# A nanobody against a transposase IS200-like domain

The surface covered by this nanobody, on a transposase IS200-like domain-containing protein from Bacteroidota, consisted of a helical stretch and its neighboring loops. Arginines and lysines lay among hydrophobic side chains there.

Target sequence: MTDLYQNKYRIASARNPYWDYGWNGSYFVTICTKDRICWFGDVVDGKMRLSEMGDIANKCWREIPTHFPFVKLGNHVIMPNHVHGIVIIDKPYDHPVVIETQDFASLSPPPSPQSIPPKNQFGPQSKNLASIIRGFKIGVTKNARLINPDFAWQSRYHDHIIRNEKSFQNISAYIKNNPQKWHEDRFHANDRKPC

Starting nanobody: QVQLQESGGGLVQAGGSLRLSCAASGSTDGIDATDWDRQAPGKQRELVATIFKNGKTLYADSVKGRFTISRDNAKNTVYLQMNSLKPEDTAVYYCNALTTDDDDDLPDYWGQGTQVTVSS

Modelled complex:
Amino acid sequence: MTDLYQNKYRIASARNPYWDYGWNGSYFVTICTKDRICWFGDVVDGKMRLSEMGDIANKCWREIPTHFPFVKLGNHVIMPNHVHGIVIIDKPYDHPVVIETQDFASLSPPPSPQSIPPKNQFGPQSKNLASIIRGFKIGVTKNARLINPDFAWQSRYHDHIIRNEKSFQNISAYIKNNPQKWHEDRFHANDRKPC
Amino acid sequence: QVQLQESGGGLVQAGGSLRLSCAASGSTDGIDATDWDRQAPGKQRELVATIFKNGKTLYADSVKGRFTISRDNAKNTVYLQMNSLKPEDTAVYYCNALTTDDDDDLPDYWGQGTQVTVSS
């Protein structure tokens, strides 16, 4: 189980061409610093010790829902040279004007599938995973460059669509335990300079 | 490609004001943030101020309350209003545009710089 998830997340570089990354869903992302420079701190006794830039990355991650109100966050971790996190896109579906508290009590669930088409589906370009991660990366970059102007991200990011509750729980645990396993590099194809 | 041209530098007495301009041309739709950076002789370059696409701003502590970054979208121009200038503000000021390409890279584009000299 752990080996499978580590292998999947290490290599996934291309997006699924049949998936709309603006759809509601849970997305596991990994975002790395350029040249794997350990800008964000180090791991001491199995725990992440954040640098000033690590604090910036942590703050920017936690502020994502402030910029994208339709986003909720699962677990995340700031590692010395990368970030893991779960981004949950949860856009409202129902139109608010048709919902009253008393009408909720009087509305029976339909006996068949909900066939009401999505009324808010017009596809704004800034409401997808790429836009969320772009905003995060830009915010970290400019704040980190107040400390060191050489800060930069590695190109692209890795994403994985979380399709069920078991996978969500497994990935959440992987993220939580990441600092304890920092010294372990058996599954990294790129172990030339792990921090 | 983005091209940046700074202007508005010059010599000014301490306590005075200058307004720098950064005119952007080329593929300006991809600009996500525009900065002013400065570099004094013998010192490292430092970020002075940022304006993000959404209009939010960021300032170095050394210039807060004295400098204001702003943008005119119709002219594709970012301004740095510098008030209460000090001799320590003497530097070459550079405009930088942080962009995002189709591969989610964040390439930087830089102007040539404009000299600001604050006397006395």

All structures, and all gains or losses in binding, were computed and never checked by experiment. Residues are numbered sequentially along each chain, not by an antibody scheme. Each step mutated the parent, meaning the best nanobody so far.

## The acidic stretch of CDR3

Step 1, D104L, replaced an aspartate that formed salt bridges with target Arg15 and Arg134 and a backbone hydrogen bond to Lys137. The variant was predicted to bind far worse. It could not be placed reliably on the target, so lost charge pairing was only a possible explanation.

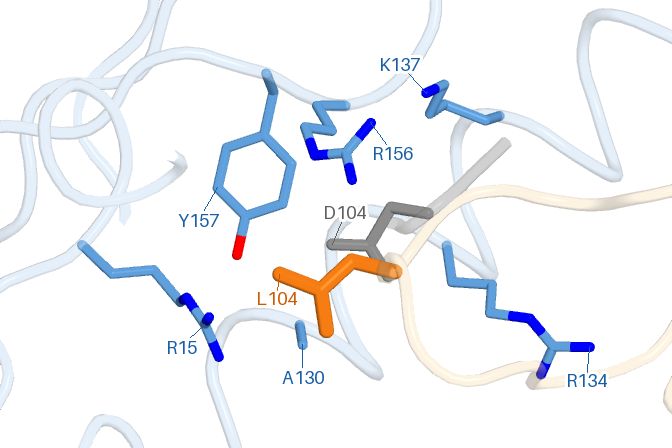
D104L near target Arg15, Arg134 and Lys137, with the old side chain gray, the new one orange and target residues blue. Here and below, any dashes link polar atoms that lie close in one sampled model; the description keeps to bonds found in a majority of the models.

Step 2 combined L58F+D103N+D104E. Besides Asp104, it altered Leu58 in CDR2, which lay against target Lys142 and Asn143, and Asp103, which touched target Arg156. The set was computed to be strongly unfavorable, with no dependable binding geometry. Keeping the charge at 104 was not enough in this combination.

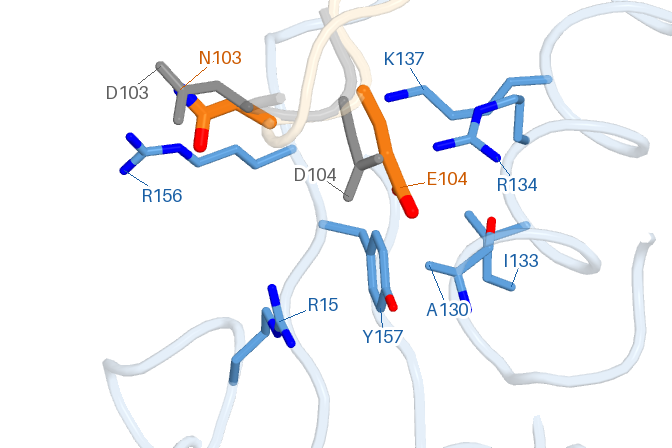
D104E and D103N beside target Arg15, Arg134 and Arg156.

In step 3, A33D+D103R changed a CDR1 alanine resting on target Lys142 and the aspartate beside target Arg156. Predicted binding was much worse, and the complex was uncertain. Crowding at 33 or repulsion between arginines could have contributed.

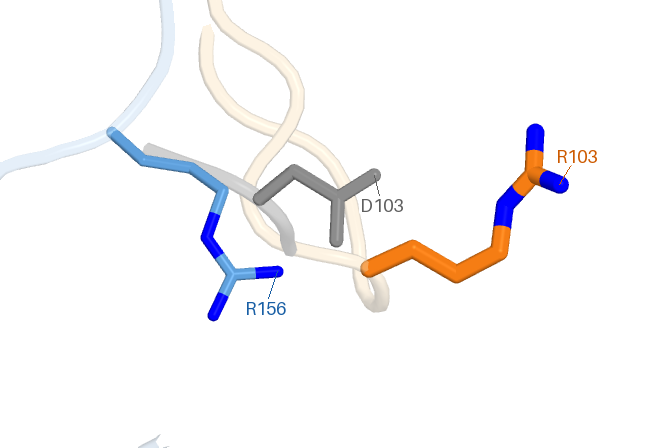
D103R overlaid on the parent's pose, beside target Arg156.

Step 4, D105N, made an amide of an aspartate that touched and hydrogen-bonded to target Ser155. This was predicted to be very harmful, and no trustworthy structure emerged to explain why.

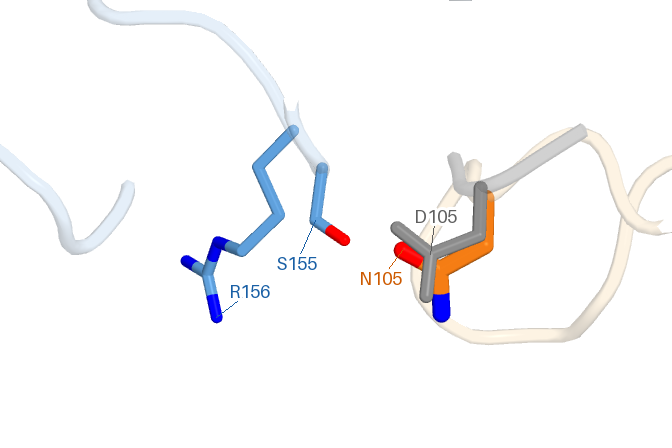
D105N overlaid on the parent's pose, near target Ser155 and Arg156.

Step 5, D104Y+D108Q, removed the acids paired with target Arg15 and Arg134 (position 104) and target Arg145 (position 108). The pair was computed to be highly unfavorable. Its placement was unresolved, though shedding both charges may have weakened attraction to this basic surface.

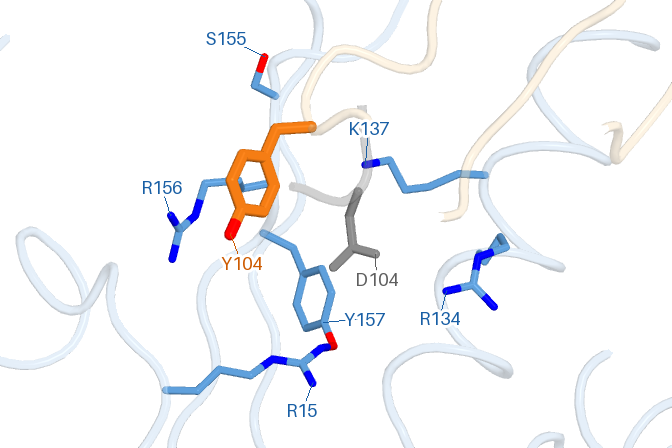
D104Y overlaid on the parent's pose, among target Arg15, Arg134 and Tyr157.

Step 6 applied D103N alone to the starting design, at the contact with target Arg156. It was predicted to bind better and became the parent. Asn103 kept that contact and added a hydrogen bond to Arg156, while the binder's Asp105 gained one to the same arginine's backbone. An amide both donates and accepts hydrogen bonds, which may have helped the loop settle.

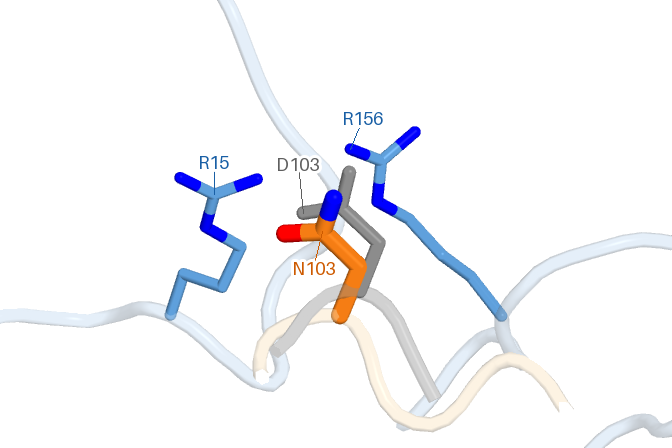
D103N with target Arg15 and Arg156.

Step 7 was L58N+N103E+L106V. Leu58 had touched target Lys142, Asn143 and Leu146, Asn103 had bonded to target Arg156, and Leu106 had covered target Lys137 and Ile138. Much worse binding was predicted, without a clear arrangement. Reduced hydrophobic contact and loss of the amide were both plausible causes.

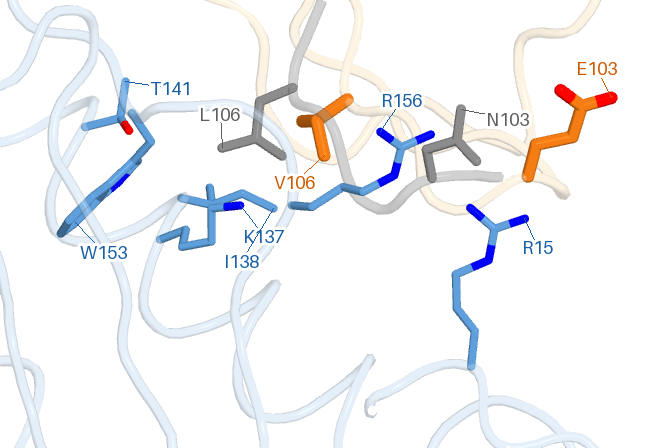
L106V and N103E overlaid on the parent's pose, near target Lys137, Ile138 and Arg156.

In step 8, G30A+D102E+D105N changed two residues lacking steady target contacts, along with Asp105, which bonded to target Ser155 and Arg156. The combination was computed to be favorable, and all three mutations were carried forward. Asn105 retained only its hydrogen bond to Ser155, and the binder's Phe52 gained contact with target Gly139. These contacts did not explain the gain. Since D105N alone had been predicted to be very harmful, its cost was apparently either removed or outweighed by the other mutations.

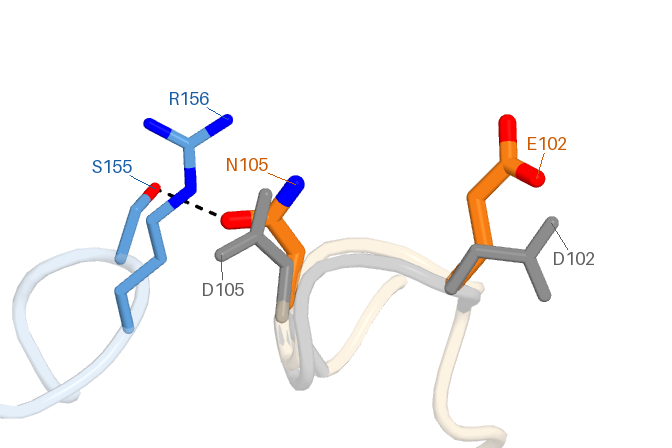
D105N and D102E, with target Ser155 and Arg156.

## CDR1, CDR2 and CDR3 around the target helix

Step 9, D35P+F52M, altered two neighbors of target Lys142. Asp35 in CDR1 had formed a salt bridge with it, and Phe52 in CDR2 had lain across it and target Ile138 and Gly139. The variant was predicted to bind far worse and found no reliable position. Proline removes the charge and constrains the backbone, while methionine lacks a flat ring, so either could have been responsible.

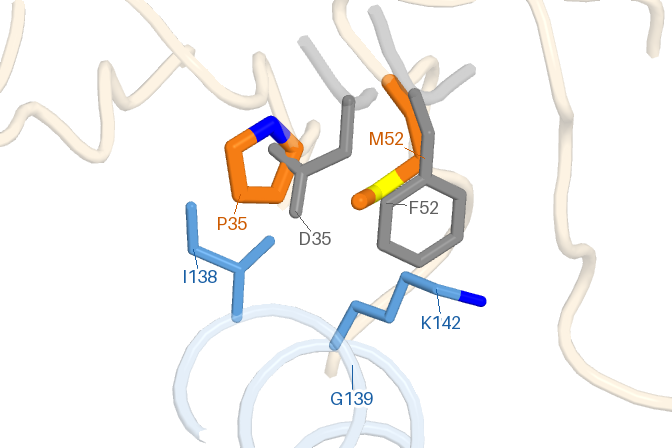
F52M and D35P facing target Ile138, Gly139 and Lys142.

Step 10 introduced K53R+T100A. Lys53 in CDR2 had no consistent partner, and Thr100 in CDR3 leaned on target Arg134. Predicted to be helpful, both mutations entered the parent. Arg53 reached target Pro124, and Ala100 still touched Arg134. The binder's Asp32 gained packing and a salt bridge with Arg134, and its Asp104 regained a bridge to target Arg15. The longer arginine may have extended the interface, or the smaller alanine may have made room for Asp32.

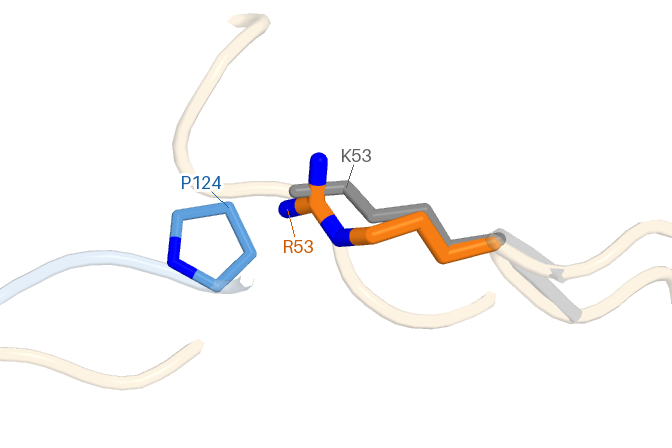
K53R beside target Pro124.

In step 11, T99L+E102D replaced a CDR3 threonine that grazed target Ile138 and shortened a glutamate that by then touched target Phe122. The computed effect was strongly unfavorable. With no credible complex to inspect, extra bulk at 99 and reduced reach at 102 remained guesses.

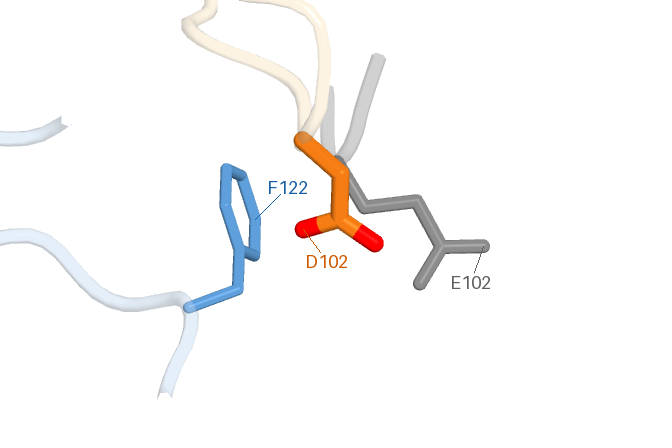
E102D overlaid on the parent's pose, beside target Phe122.

Step 12 was D32W+F52W+D104M. Asp32 had engaged target Arg134 and Ile138, Phe52 had covered target Ile138 and Lys142, and Asp104 had contacted target Arg15, Lys137, Arg156 and Tyr157. This design was predicted to bind much worse, and its orientation was uncertain. The tryptophans may have crowded the helix, on top of the loss of the acids.

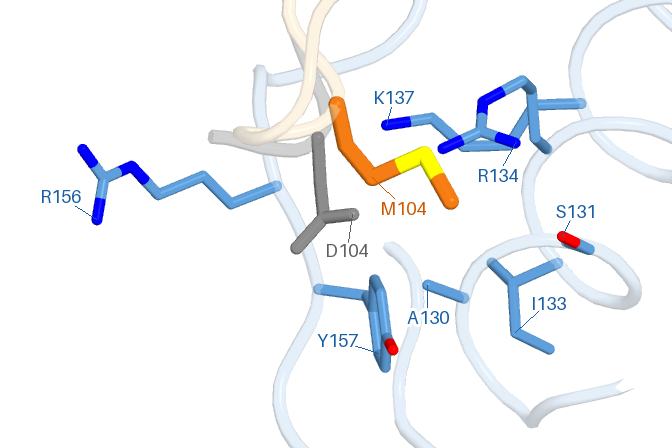
D104M among target Ile133, Arg134, Lys137 and Tyr157.

Step 13, F52L+Y59R, replaced the ring over target Ile138 and Lys142 and a CDR2 tyrosine that brushed target Leu146. Together they were predicted to be very harmful. Arg59 still only brushed Leu146, while Leu52 kept Lys142 but lost Ile138. The binder also lost Asp32's packing against target Arg134 and Asn96's hydrogen bond to target Lys142. This suggested that the phenyl ring helped seat the wider interface, although F52L was not tested alone.

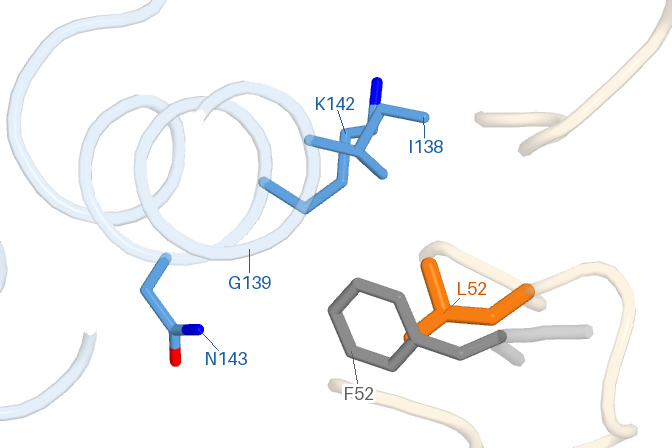
F52L near target Ile138, Gly139 and Lys142.

Step 14, L98S, changed a CDR3 leucine nestled against target Ile138, Thr141 and Lys142. Predicted binding became far worse, with no well-defined complex. A small polar serine probably could not cover the isoleucine and the hydrocarbon stem of the lysine.

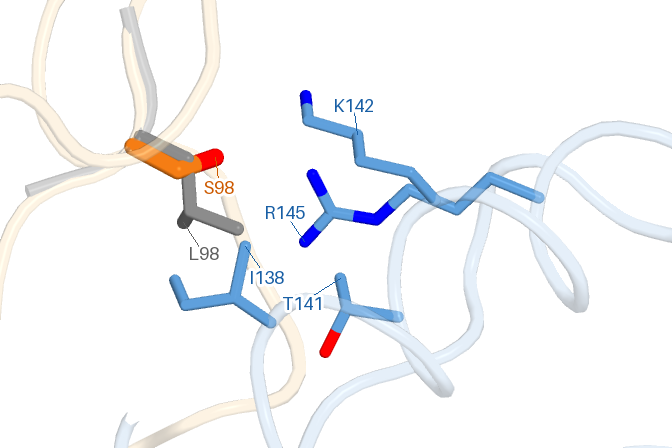
L98S overlaid on the parent's pose, near target Ile138, Thr141 and Lys142.

## Contacts toward either end of the helix

In step 15, D104L+D108E replaced the aspartate contacting target Arg15, Lys137, Arg156 and Tyr157 and lengthened the acid paired with target Arg145. The design was predicted to bind better and became the parent. Leu104 gave up the salt bridge but kept the backbone hydrogen bond to Lys137, and it nestled among target Phe122, Ile133, Arg134, Lys137 and Tyr157. Glu108 preserved the bridge to Arg145, and the binder's Asn103 gained a hydrogen bond between its backbone and that of Arg156.

Hydrophobic burial plausibly repaid the lost charge. Yet D104L had been computed to be very unfavorable in step 1, so this fit probably depended on Glu108, the intervening mutations, or both.

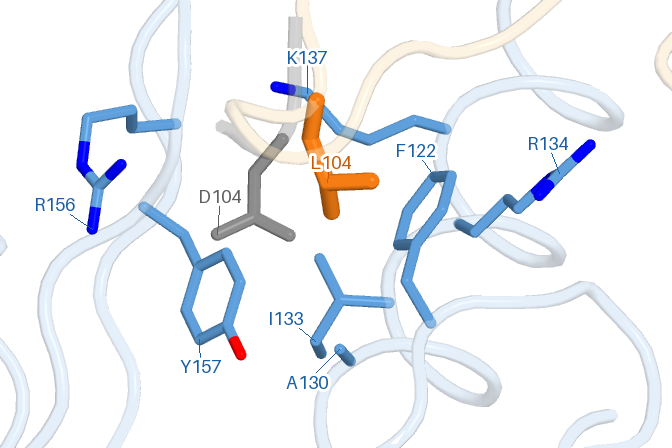
D104L among target Phe122, Ile133, Arg134, Lys137 and Tyr157.

Step 16, L58S+T99M, changed the leucine lying on target Lys142, Asn143 and Leu146 and the threonine at the edge of target Ile138. It was computed to be highly unfavorable and was not kept. The binding geometry was unclear, but lost hydrophobic cover at 58 or added bulk at 99 could have accounted for the result.

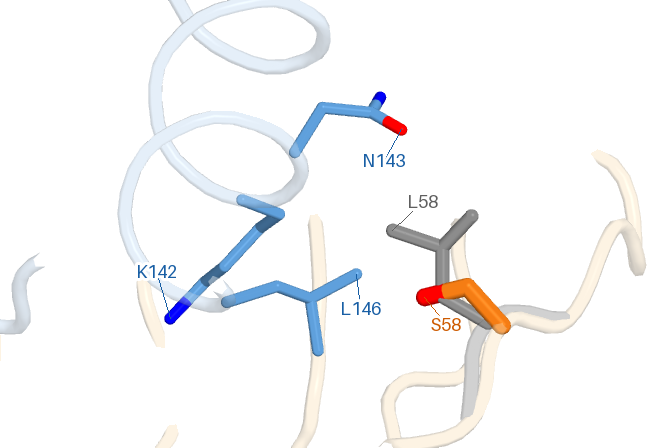
L58S overlaid on the parent's pose, near target Lys142, Asn143 and Leu146.

## The whole interface

The best design came from step 15 and carried G30A+K53R+T100A+D102E+D103N+D104L+D105N+D108E. It was predicted to bind far better than the start, with a confidently modelled interface.

Final nanobody: QVQLQESGGGLVQAGGSLRLSCAASGSTDAIDATDWDRQAPGKQRELVATIFRNGKTLYADSVKGRFTISRDNAKNTVYLQMNSLKPEDTAVYYCNALTADENLNLPEYWGQGTQVTVSS

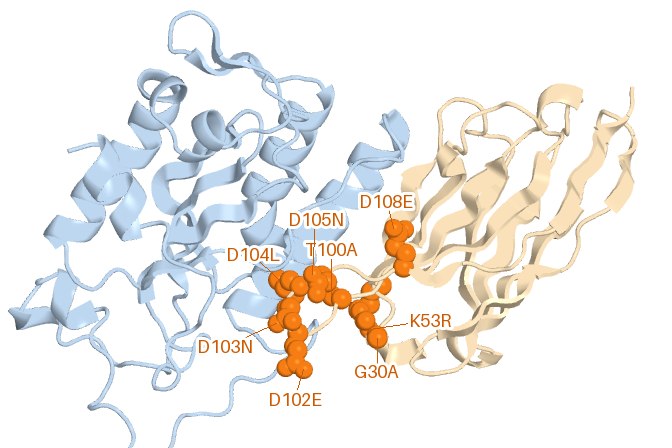
The final complex, with the target pale blue, the binder pale orange and side chains that differ from the start as orange spheres.

The predictions favored hydrophobic cover along the target helix, from Lys137 to Leu146, supplied by the binder's Phe52, Leu58, Leu98 and Leu106. They also favored acids with specific partners: binder Asp32 with target Arg134, binder Asp35 with target Lys142 (also held by binder Asn96), and an acid at 108 with target Arg145. In CDR3, asparagine suited position 103 beside target Arg156, while leucine suited 104, near target Phe122 and Tyr157, only in the later sequence context.

The clearest thing to avoid was a small polar residue at 98. Replacing Phe52 or Leu58, enlarging Thr99, or putting arginine or glutamate at 103 also accompanied much worse predicted binding, though always alongside other mutations. Removing the acid at 104 or 105 was disfavored in the starting loop yet accepted later, so the predictions supported judging each mutation together with its neighbors.